Client: What is the target, and where does the binder sit on it?

Consultant: It is an HNH nuclease domain-containing protein from Roseobacteraceae, possibly just one domain. The site combines an arginine-rich helical surface with neighbouring acidic and aromatic loop residues. Every structure and binding effect here comes from computation, not experiment.

Client: The target sequence is: MAQSNEYTTPRWARFKAAIIRRDMGVCQMCGAALVVGRKHHRSAVVDHIRPAVLRPDLFYDPENTRAICKRCHDTDCQRIERRHAGDAEAIARAKSRQHDIGVDGWPL

The starting nanobody, numbered sequentially, is: QVKLEESGGGLVQAGGSLRLSCAASGSTSSIVLVGWFRQAPGKEREFVADILASSNSTYYADSVKGRFTIYRDNYKNTVYLQMNSLKPEDTAVYYCNAMVRFPPEDYWGQGTQVTVSS

Folding the sequences together gives this model.
């Protein structure tokens, strides 16, 4: 059902903006202020906590999405997803533990 | 399936107020984002405001900020648009839109006419 360009649709753009506003324009992994509208390592992306390829039914679920910066997405989230490939619940748990321990290694 | 019914439109003098209602029925727990759009004669439909159902986070077009307020009542499955300080350029048919999480579809109401006279 999903087309190859769902991320380029007006529907996704509207949903993404709503999630970024819900999350106060702050990266939910590292706490950095997000950049909107330009290329930057802190540029806002919307992370699917359970990846869309594993749970397409949660693509537009606000509880399965969070605003994060591009650096966190391209490093920590991709590493977690590779480590637990194919296991959406393990990925979700690992993304939650990263927050609890501190993404940058600081003690909680 | 989701059905939307708008109401509350009408004729009002400039500076006046109206409250639009968008009543939702059907699979309403699947709604993630509700918005208002408007279309004046000879113009394209334009965004007015929306509200994220899970958090009540709101967003407004620049042309209506400070004058319009979107809010919801979960008990009635209804989203409201309070329109204050109305101007003749607010004259349009106002449409409610609901974005549904799965399958990902938009649903539209039939529209309600708002006419602001000078």
């Amino acid at each position: 059902m999903a087309q190859s360009n769902e991320y380029t649709t007006p529907r996704w753009a509207r949903f993404k903006a709503a999630i970024i506003r819900r999350d106060m324009g702050v990266c939910q992994m590292c706490g950095a202020a997000l950049v909107v509208g330009r290329k930057h390592h802190r540029s806002a992306v919307v992370d699917h906590i359970r990846p869309a390829v594993l749970r397409p039914d949660l693509f537009y679920d606000p509880e399965n999405t969070r605003a994060i910066c591009k650096r966190c997405h391209d490093t920590d989230c991709q590493r977690i997803e590779r480590r637990h490939a194919g296991d959406a619940e393990a990925i979700a748990r690992a993304k939650s533990r990263q927050h609890d321990i501190g993404v940058d290694g600081w003690p909680l | 399936q989701v059905k939307l019914e708008e109401s509350g439109g009408g004729l009002v003098q400039a500076g006046g107020s109206l409250r639009l209602s968008c009543a939702a029925s059907g699979s309403t727990s699947s709604i993630v984002l509700v918005g208002w759009f408007r279309q004046a004669p000879g113009k394209e439909r334009e965004f007015v405001a929306d509200i994220l159902a899970s958090s009540n986070s709101t967003y407004y077009a620049d042309s209506v900020k400070g004058r319009f307020t979107i809010y919801r009542d979960n008990y009635k499955n209804t989203v409201y648009l309070q329109m204050n300080s109305l101007k003749p350029e607010d004259t349009a048919v106002y449409y409610c839109n609901a974005m549904v999480r799965f399958p990902p579809e938009d649903y539209w109401g039939q529209g309600t006419q708002v006419t602001v006279s000078s």

With p.Arg101Lys in CDR3, does the binder become less sticky toward the target?

Consultant: No, it is predicted to be stickier, and becomes the running best. Like arginine, lysine rests against target Tyr60 and Asp61, but it also forms a salt bridge with Asp61, which may explain the gain.

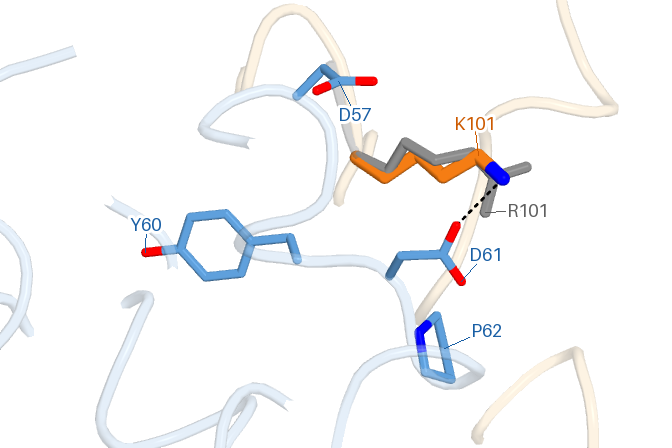
p.Arg101Lys beside target Asp57, Tyr60, Asp61 and Pro62, with the old side chain gray, the new orange and target residues blue. The close-ups each come from a single predicted structure, whose polar contacts are dashed; the description keeps to bonds found in a majority of the models.

Client: Is p.Asp106Asn, in CDR3, better, worse or the same as the running best?

Consultant: Far worse, by prediction, with no reliable pose. Asp106 pairs with target Arg11. Asparagine is similar in size but neutral, so the charge probably matters.

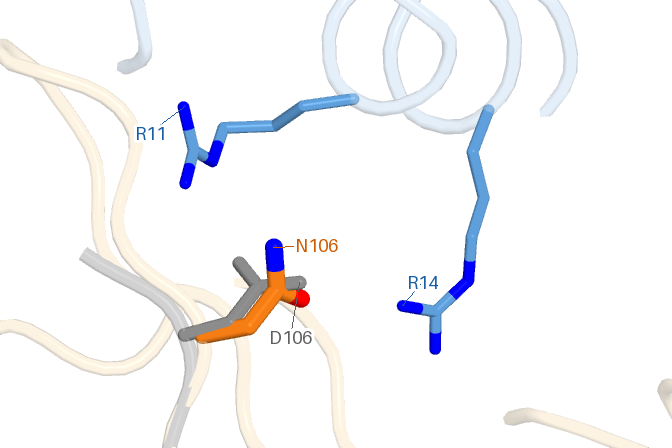
p.Asp106Asn overlaid on the earlier pose, with target Arg11 and Arg14.

Client: Could p.Ser57Asn/p.Lys101Arg, in CDR2 and CDR3, boost affinity?

Consultant: No, predicted binding falls. Asparagine, like serine, only grazes target Ala18, Arg21 and Arg22, while Arg101 gives up the bridge to target Asp61. That loss may contribute, but the mutations come together.

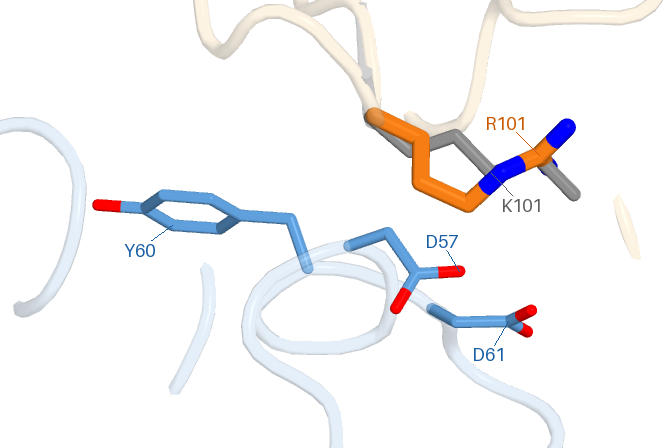
p.Lys101Arg with target Asp57, Tyr60 and Asp61.

Client: Tell me whether p.Leu33Asp/p.Pro104Val, in CDR1 and CDR3, affects binding.

Consultant: It seems to: modelled binding weakens sharply, and placement becomes uncertain. In the running best, Leu33 lies against target Arg14 and Ala18, and Pro104 against target Met1 and Tyr60. Losing a nonpolar contact or loosening the loop could be responsible.

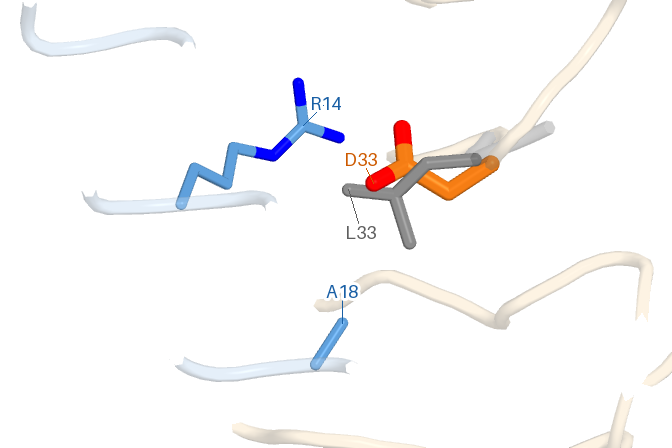
p.Leu33Asp overlaid on the earlier pose, with target Arg14 and Ala18.

Client: Is binding gained or reduced with p.Leu33His/p.Asp50Glu, in CDR1 and CDR2?

Consultant: Greatly reduced in the prediction, with no dependable pose. Binder Leu33 and Asp50 both meet target Arg14, the latter through a salt bridge. Glutamate keeps the charge but is longer, and histidine is more polar than leucine, so either may fit poorly.

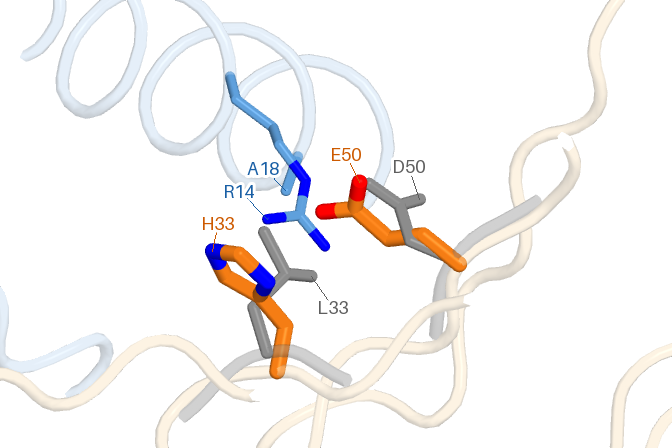
p.Leu33His/p.Asp50Glu overlaid on the earlier pose, with target Arg14 and Ala18.

Client: With p.Ser55Ala/p.Ser57Val in CDR2, is the binder less sticky?

Consultant: No, it is computed to be stickier, and becomes the running best. Position 55 loses its contact with target Arg22, but Val57 settles against target Arg21 and Arg22, which serine only skims. Binder Val32 also gains target Phe15. Arginine's hydrocarbon stem can accept nonpolar neighbours, a plausible reason for the pair's gain.

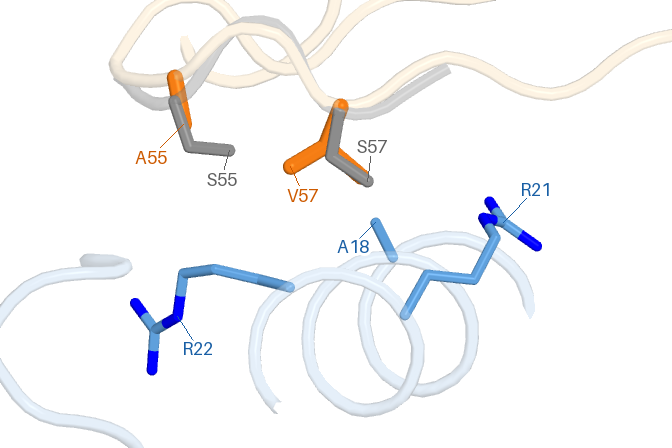
p.Ser55Ala/p.Ser57Val with target Ala18, Arg21 and Arg22.

Client: How does p.Asp50Tyr/p.Thr58Ile, in CDR2, compare with the running best?

Consultant: It is predicted to be far worse. Asp50's bridges to target Arg14 and Arg21 vanish, and tyrosine hardly reaches Arg14. Binder Asn97 and Met99 lose Arg14 too, and Leu52 loses target Arg22. Ile58 turns a faint Arg21 contact into a backbone hydrogen bond, and binder Asp106 bridges to Arg14, but these apparently cannot compensate.

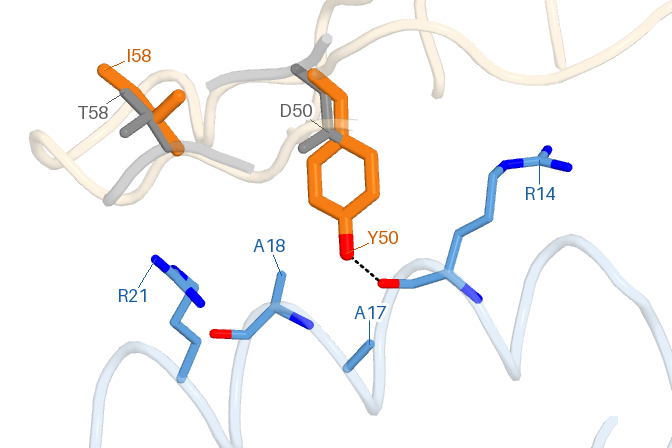
p.Asp50Tyr/p.Thr58Ile with target Arg14, Ala17, Ala18 and Arg21.

Client: Could p.Leu33Asp/p.Asp50Gln strengthen binding?

Consultant: No, binding is expected to drop steeply, and no trustworthy pose emerges. The pair removes leucine's contacts with target Arg14 and Ala18 and the charge facing target Arg14 and Arg21. An acid at 33 does not appear to substitute for one at 50.

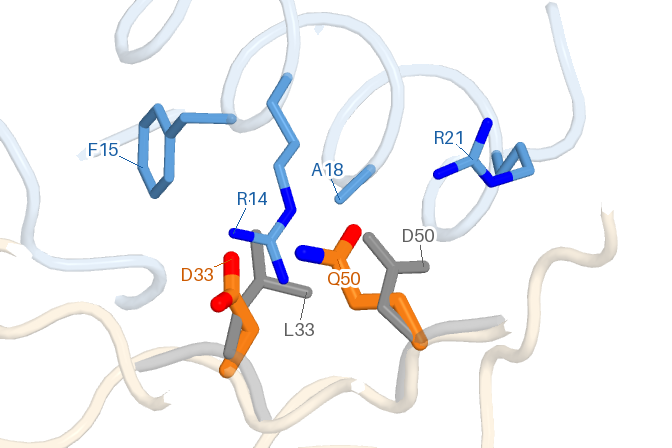
p.Leu33Asp/p.Asp50Gln overlaid on the earlier pose, with target Arg14, Phe15, Ala18 and Arg21.

Client: Tell me whether p.Leu33Thr/p.Lys101Glu affects binding.

Consultant: It seems to: predicted binding is much weaker, and the pose is in doubt. Threonine offers target Arg14 and Ala18 less nonpolar surface, while glutamate replaces target Asp61's positive partner with a like charge. Either could hurt.

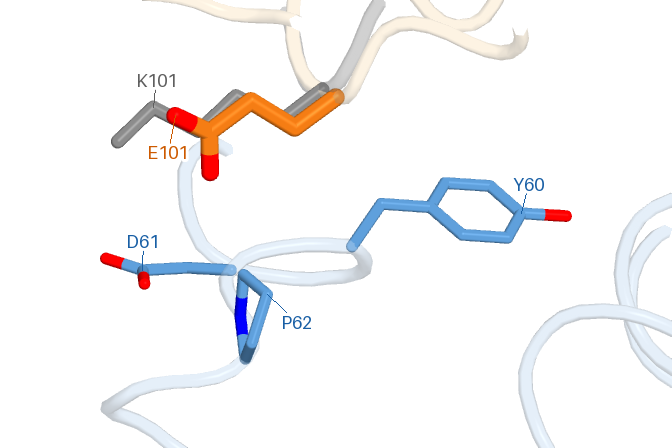
p.Lys101Glu with target Tyr60, Asp61 and Pro62.

Client: Is binding gained or reduced with p.Val57Gly/p.Tyr59Phe in CDR2?

Consultant: Reduced, in the model. Glycine loses valine's firm contact with target Arg21 and Arg22, and position 59 shifts from Arg21 to target Ala17. Binder Leu52 gains target Ala18, Ile19 and Pro62, but Val32, Leu33 and Asp50 lose target Phe15, Ala18 and Arg21, respectively. Leaving Arg21 less covered may be the cost.

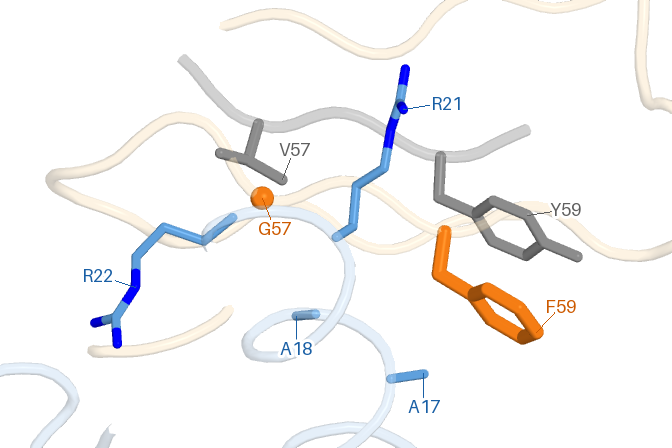
p.Val57Gly/p.Tyr59Phe with target Ala17, Ala18, Arg21 and Arg22.

Client: Does p.Met99Glu, in CDR3, make the binder less sticky?

Consultant: Yes, far less, by prediction. Methionine lies across target Arg11, Arg14 and Phe15. Glutamate keeps Arg11 and bridges to Arg14, but loses Phe15, while binder Asp50 loses its own Arg14 bridge. Despite new CDR3 contacts with target Arg11 and Pro56, binder Leu33 leaves target Ala18 and Lys101 leaves target Tyr60. This spot seems to need a nonpolar side chain despite the surrounding positive charge.

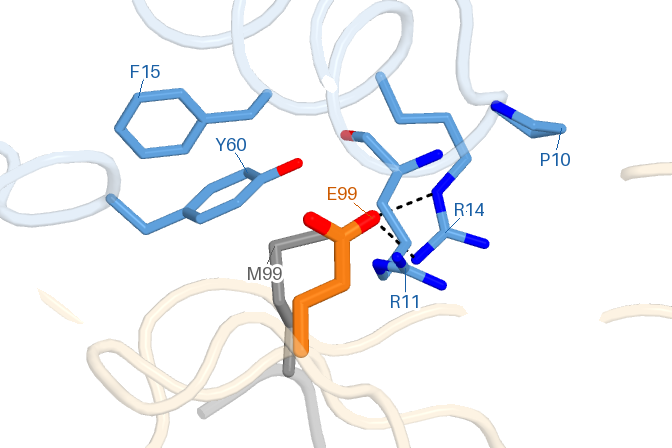
p.Met99Glu with target Pro10, Arg11, Arg14, Phe15 and Tyr60.

Client: Is p.Ala53Val/p.Val57Leu, in CDR2, better, worse or the same?

Consultant: Better, as modelled, and it becomes the running best. Position 53 has no consistent target contact either way, and leucine keeps valine's hold on target Arg21 and Arg22. Binder Leu52 gains target Ala18 and Ala55 reaches Arg22, though Asp50 loses its Arg21 bridge. Fuller nonpolar coverage may help, but neither mutation can take sole credit.

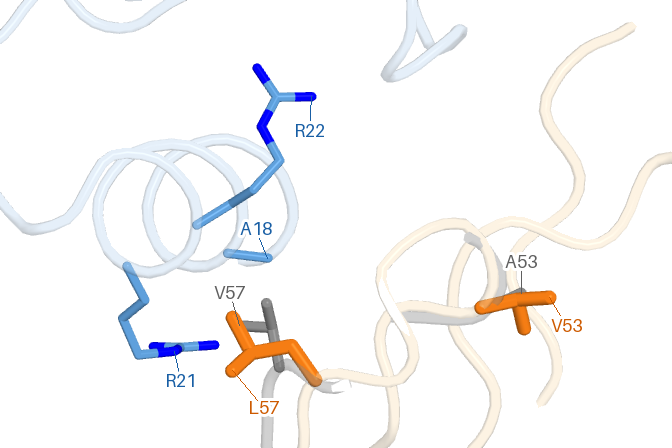
p.Ala53Val/p.Val57Leu with target Ala18, Arg21 and Arg22.

Client: Could p.Gly35Ala/p.Asp106Arg, in CDR1 and CDR3, boost affinity?

Consultant: No, computed binding is far weaker, with no convincing pose. Gly35 has no regular target contact, whereas Asp106 pairs with target Arg11. Arginine there would probably repel it, consistent with the asparagine result, though alanine may contribute.

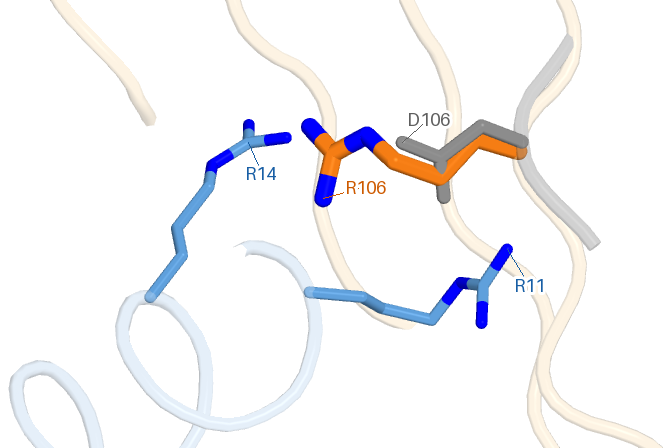
p.Asp106Arg overlaid on the earlier pose, with target Arg11 and Arg14.

Client: Tell me whether p.Phe102Asn, in CDR3, affects binding.

Consultant: It doesn't appear to: the prediction is about level. Both side chains rest against target Asp57, suggesting the ring is dispensable.

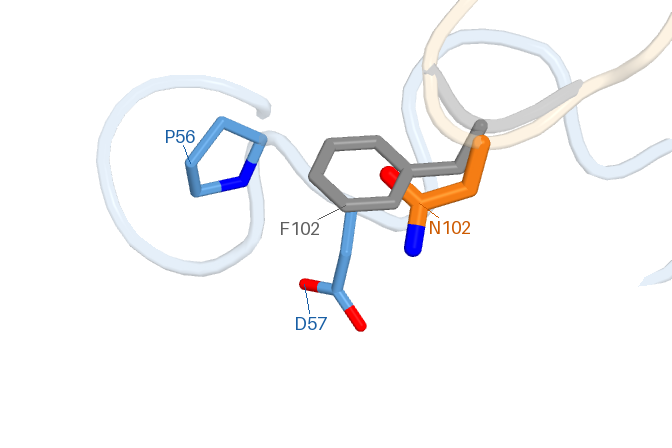
p.Phe102Asn with target Pro56 and Asp57.

Client: Is binding gained or reduced with p.Leu52Lys/p.Glu105Asp, in CDR2 and CDR3?

Consultant: Heavily reduced in the prediction, leaving the pose unresolved. Leu52 sits against target Ala18 and Arg22, while Glu105 only brushes target Arg11. A positive charge beside Arg22 is the likelier problem, though it isn't tested alone.

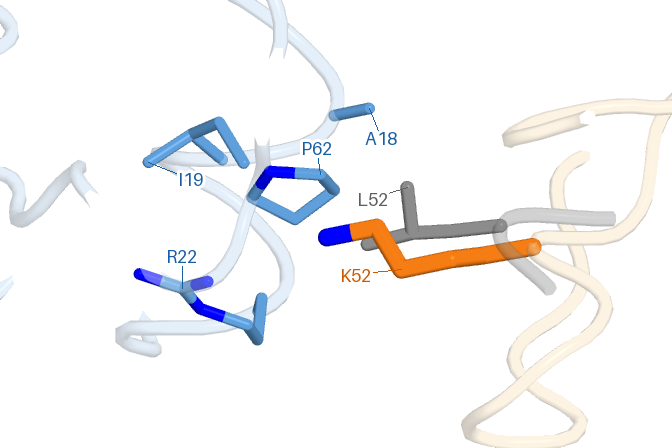
p.Leu52Lys overlaid on the earlier pose, with target Ala18, Ile19, Arg22 and Pro62.

Client: With p.Phe102Leu, is the binder less sticky?

Consultant: No, it is predicted to be about equally sticky. Leucine preserves phenylalanine's contact with target Asp57 without being aromatic.

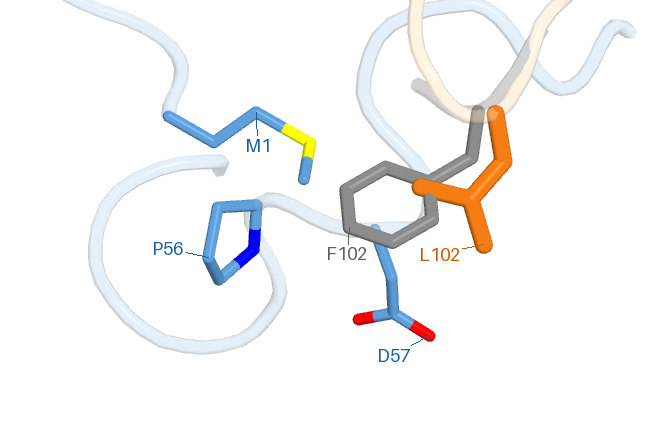
p.Phe102Leu with target Met1, Pro56 and Asp57.

Client: Is p.Phe102Val better, worse or the same as the running best?

Consultant: About the same, as computed. Even the smaller valine reaches target Asp57, so size seems to matter little here.

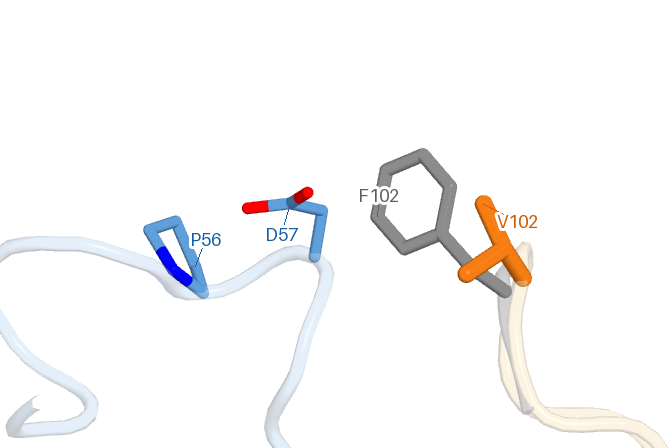
p.Phe102Val with target Pro56 and Asp57.

Client: Could p.Lys101Arg/p.Phe102Tyr boost affinity?

Consultant: No, predicted binding stays roughly level. Tyrosine keeps the contact with target Asp57, and arginine still touches target Tyr60 and Asp61, without the salt bridge. Lysine's earlier advantage may therefore depend on its surroundings, or tyrosine may offset the loss; the contacts don't settle it.

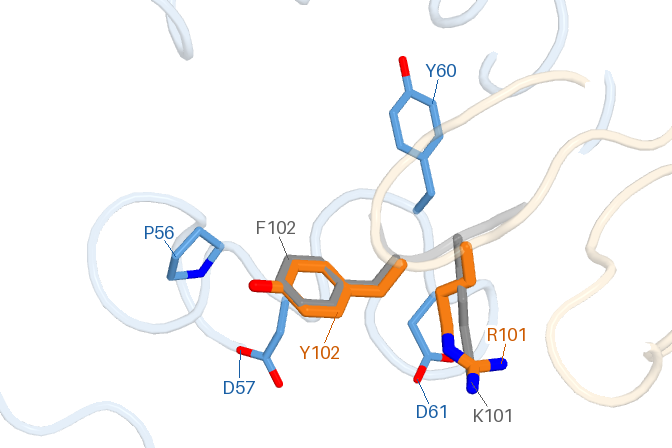
p.Lys101Arg/p.Phe102Tyr with target Pro56, Asp57, Tyr60 and Asp61.

Client: Which design is best overall?

Consultant: The one carrying p.Ala53Val/p.Ser55Ala/p.Ser57Leu/p.Arg101Lys. It is predicted to bind far better than the start, with a confidently modelled interface.

Its sequence is: QVKLEESGGGLVQAGGSLRLSCAASGSTSSIVLVGWFRQAPGKEREFVADILVSANLTYYADSVKGRFTIYRDNYKNTVYLQMNSLKPEDTAVYYCNAMVKFPPEDYWGQGTQVTVSS

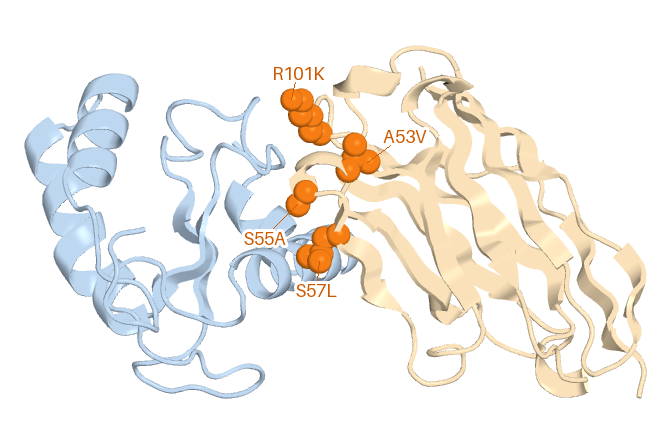
The final complex, with the target pale blue, the binder pale orange and side chains differing from the start as orange spheres.

Client: What does this target want from a binder?

Consultant: The predictions favor well-placed acids amid nonpolar contacts. Binder Asp106 pairs with target Arg11, and Asp50 with target Arg14, which binder Leu33, framework Phe37, Asn97 and Met99 also surround. Methionine at 99 covers target Phe15, while Leu52, Leu57 and Tyr59 cover the stretch from target Ala18 to Arg22. Binder position 101 suits a positive residue, preferably lysine, facing target Asp61, and 102 tolerates every replacement tried.

They argue against removing Asp106's charge or making Met99 acidic. Judging only from paired mutations, they also disfavor replacing Asp50, polar residues at 33, lysine at 52, glycine at 57 and glutamate at 101.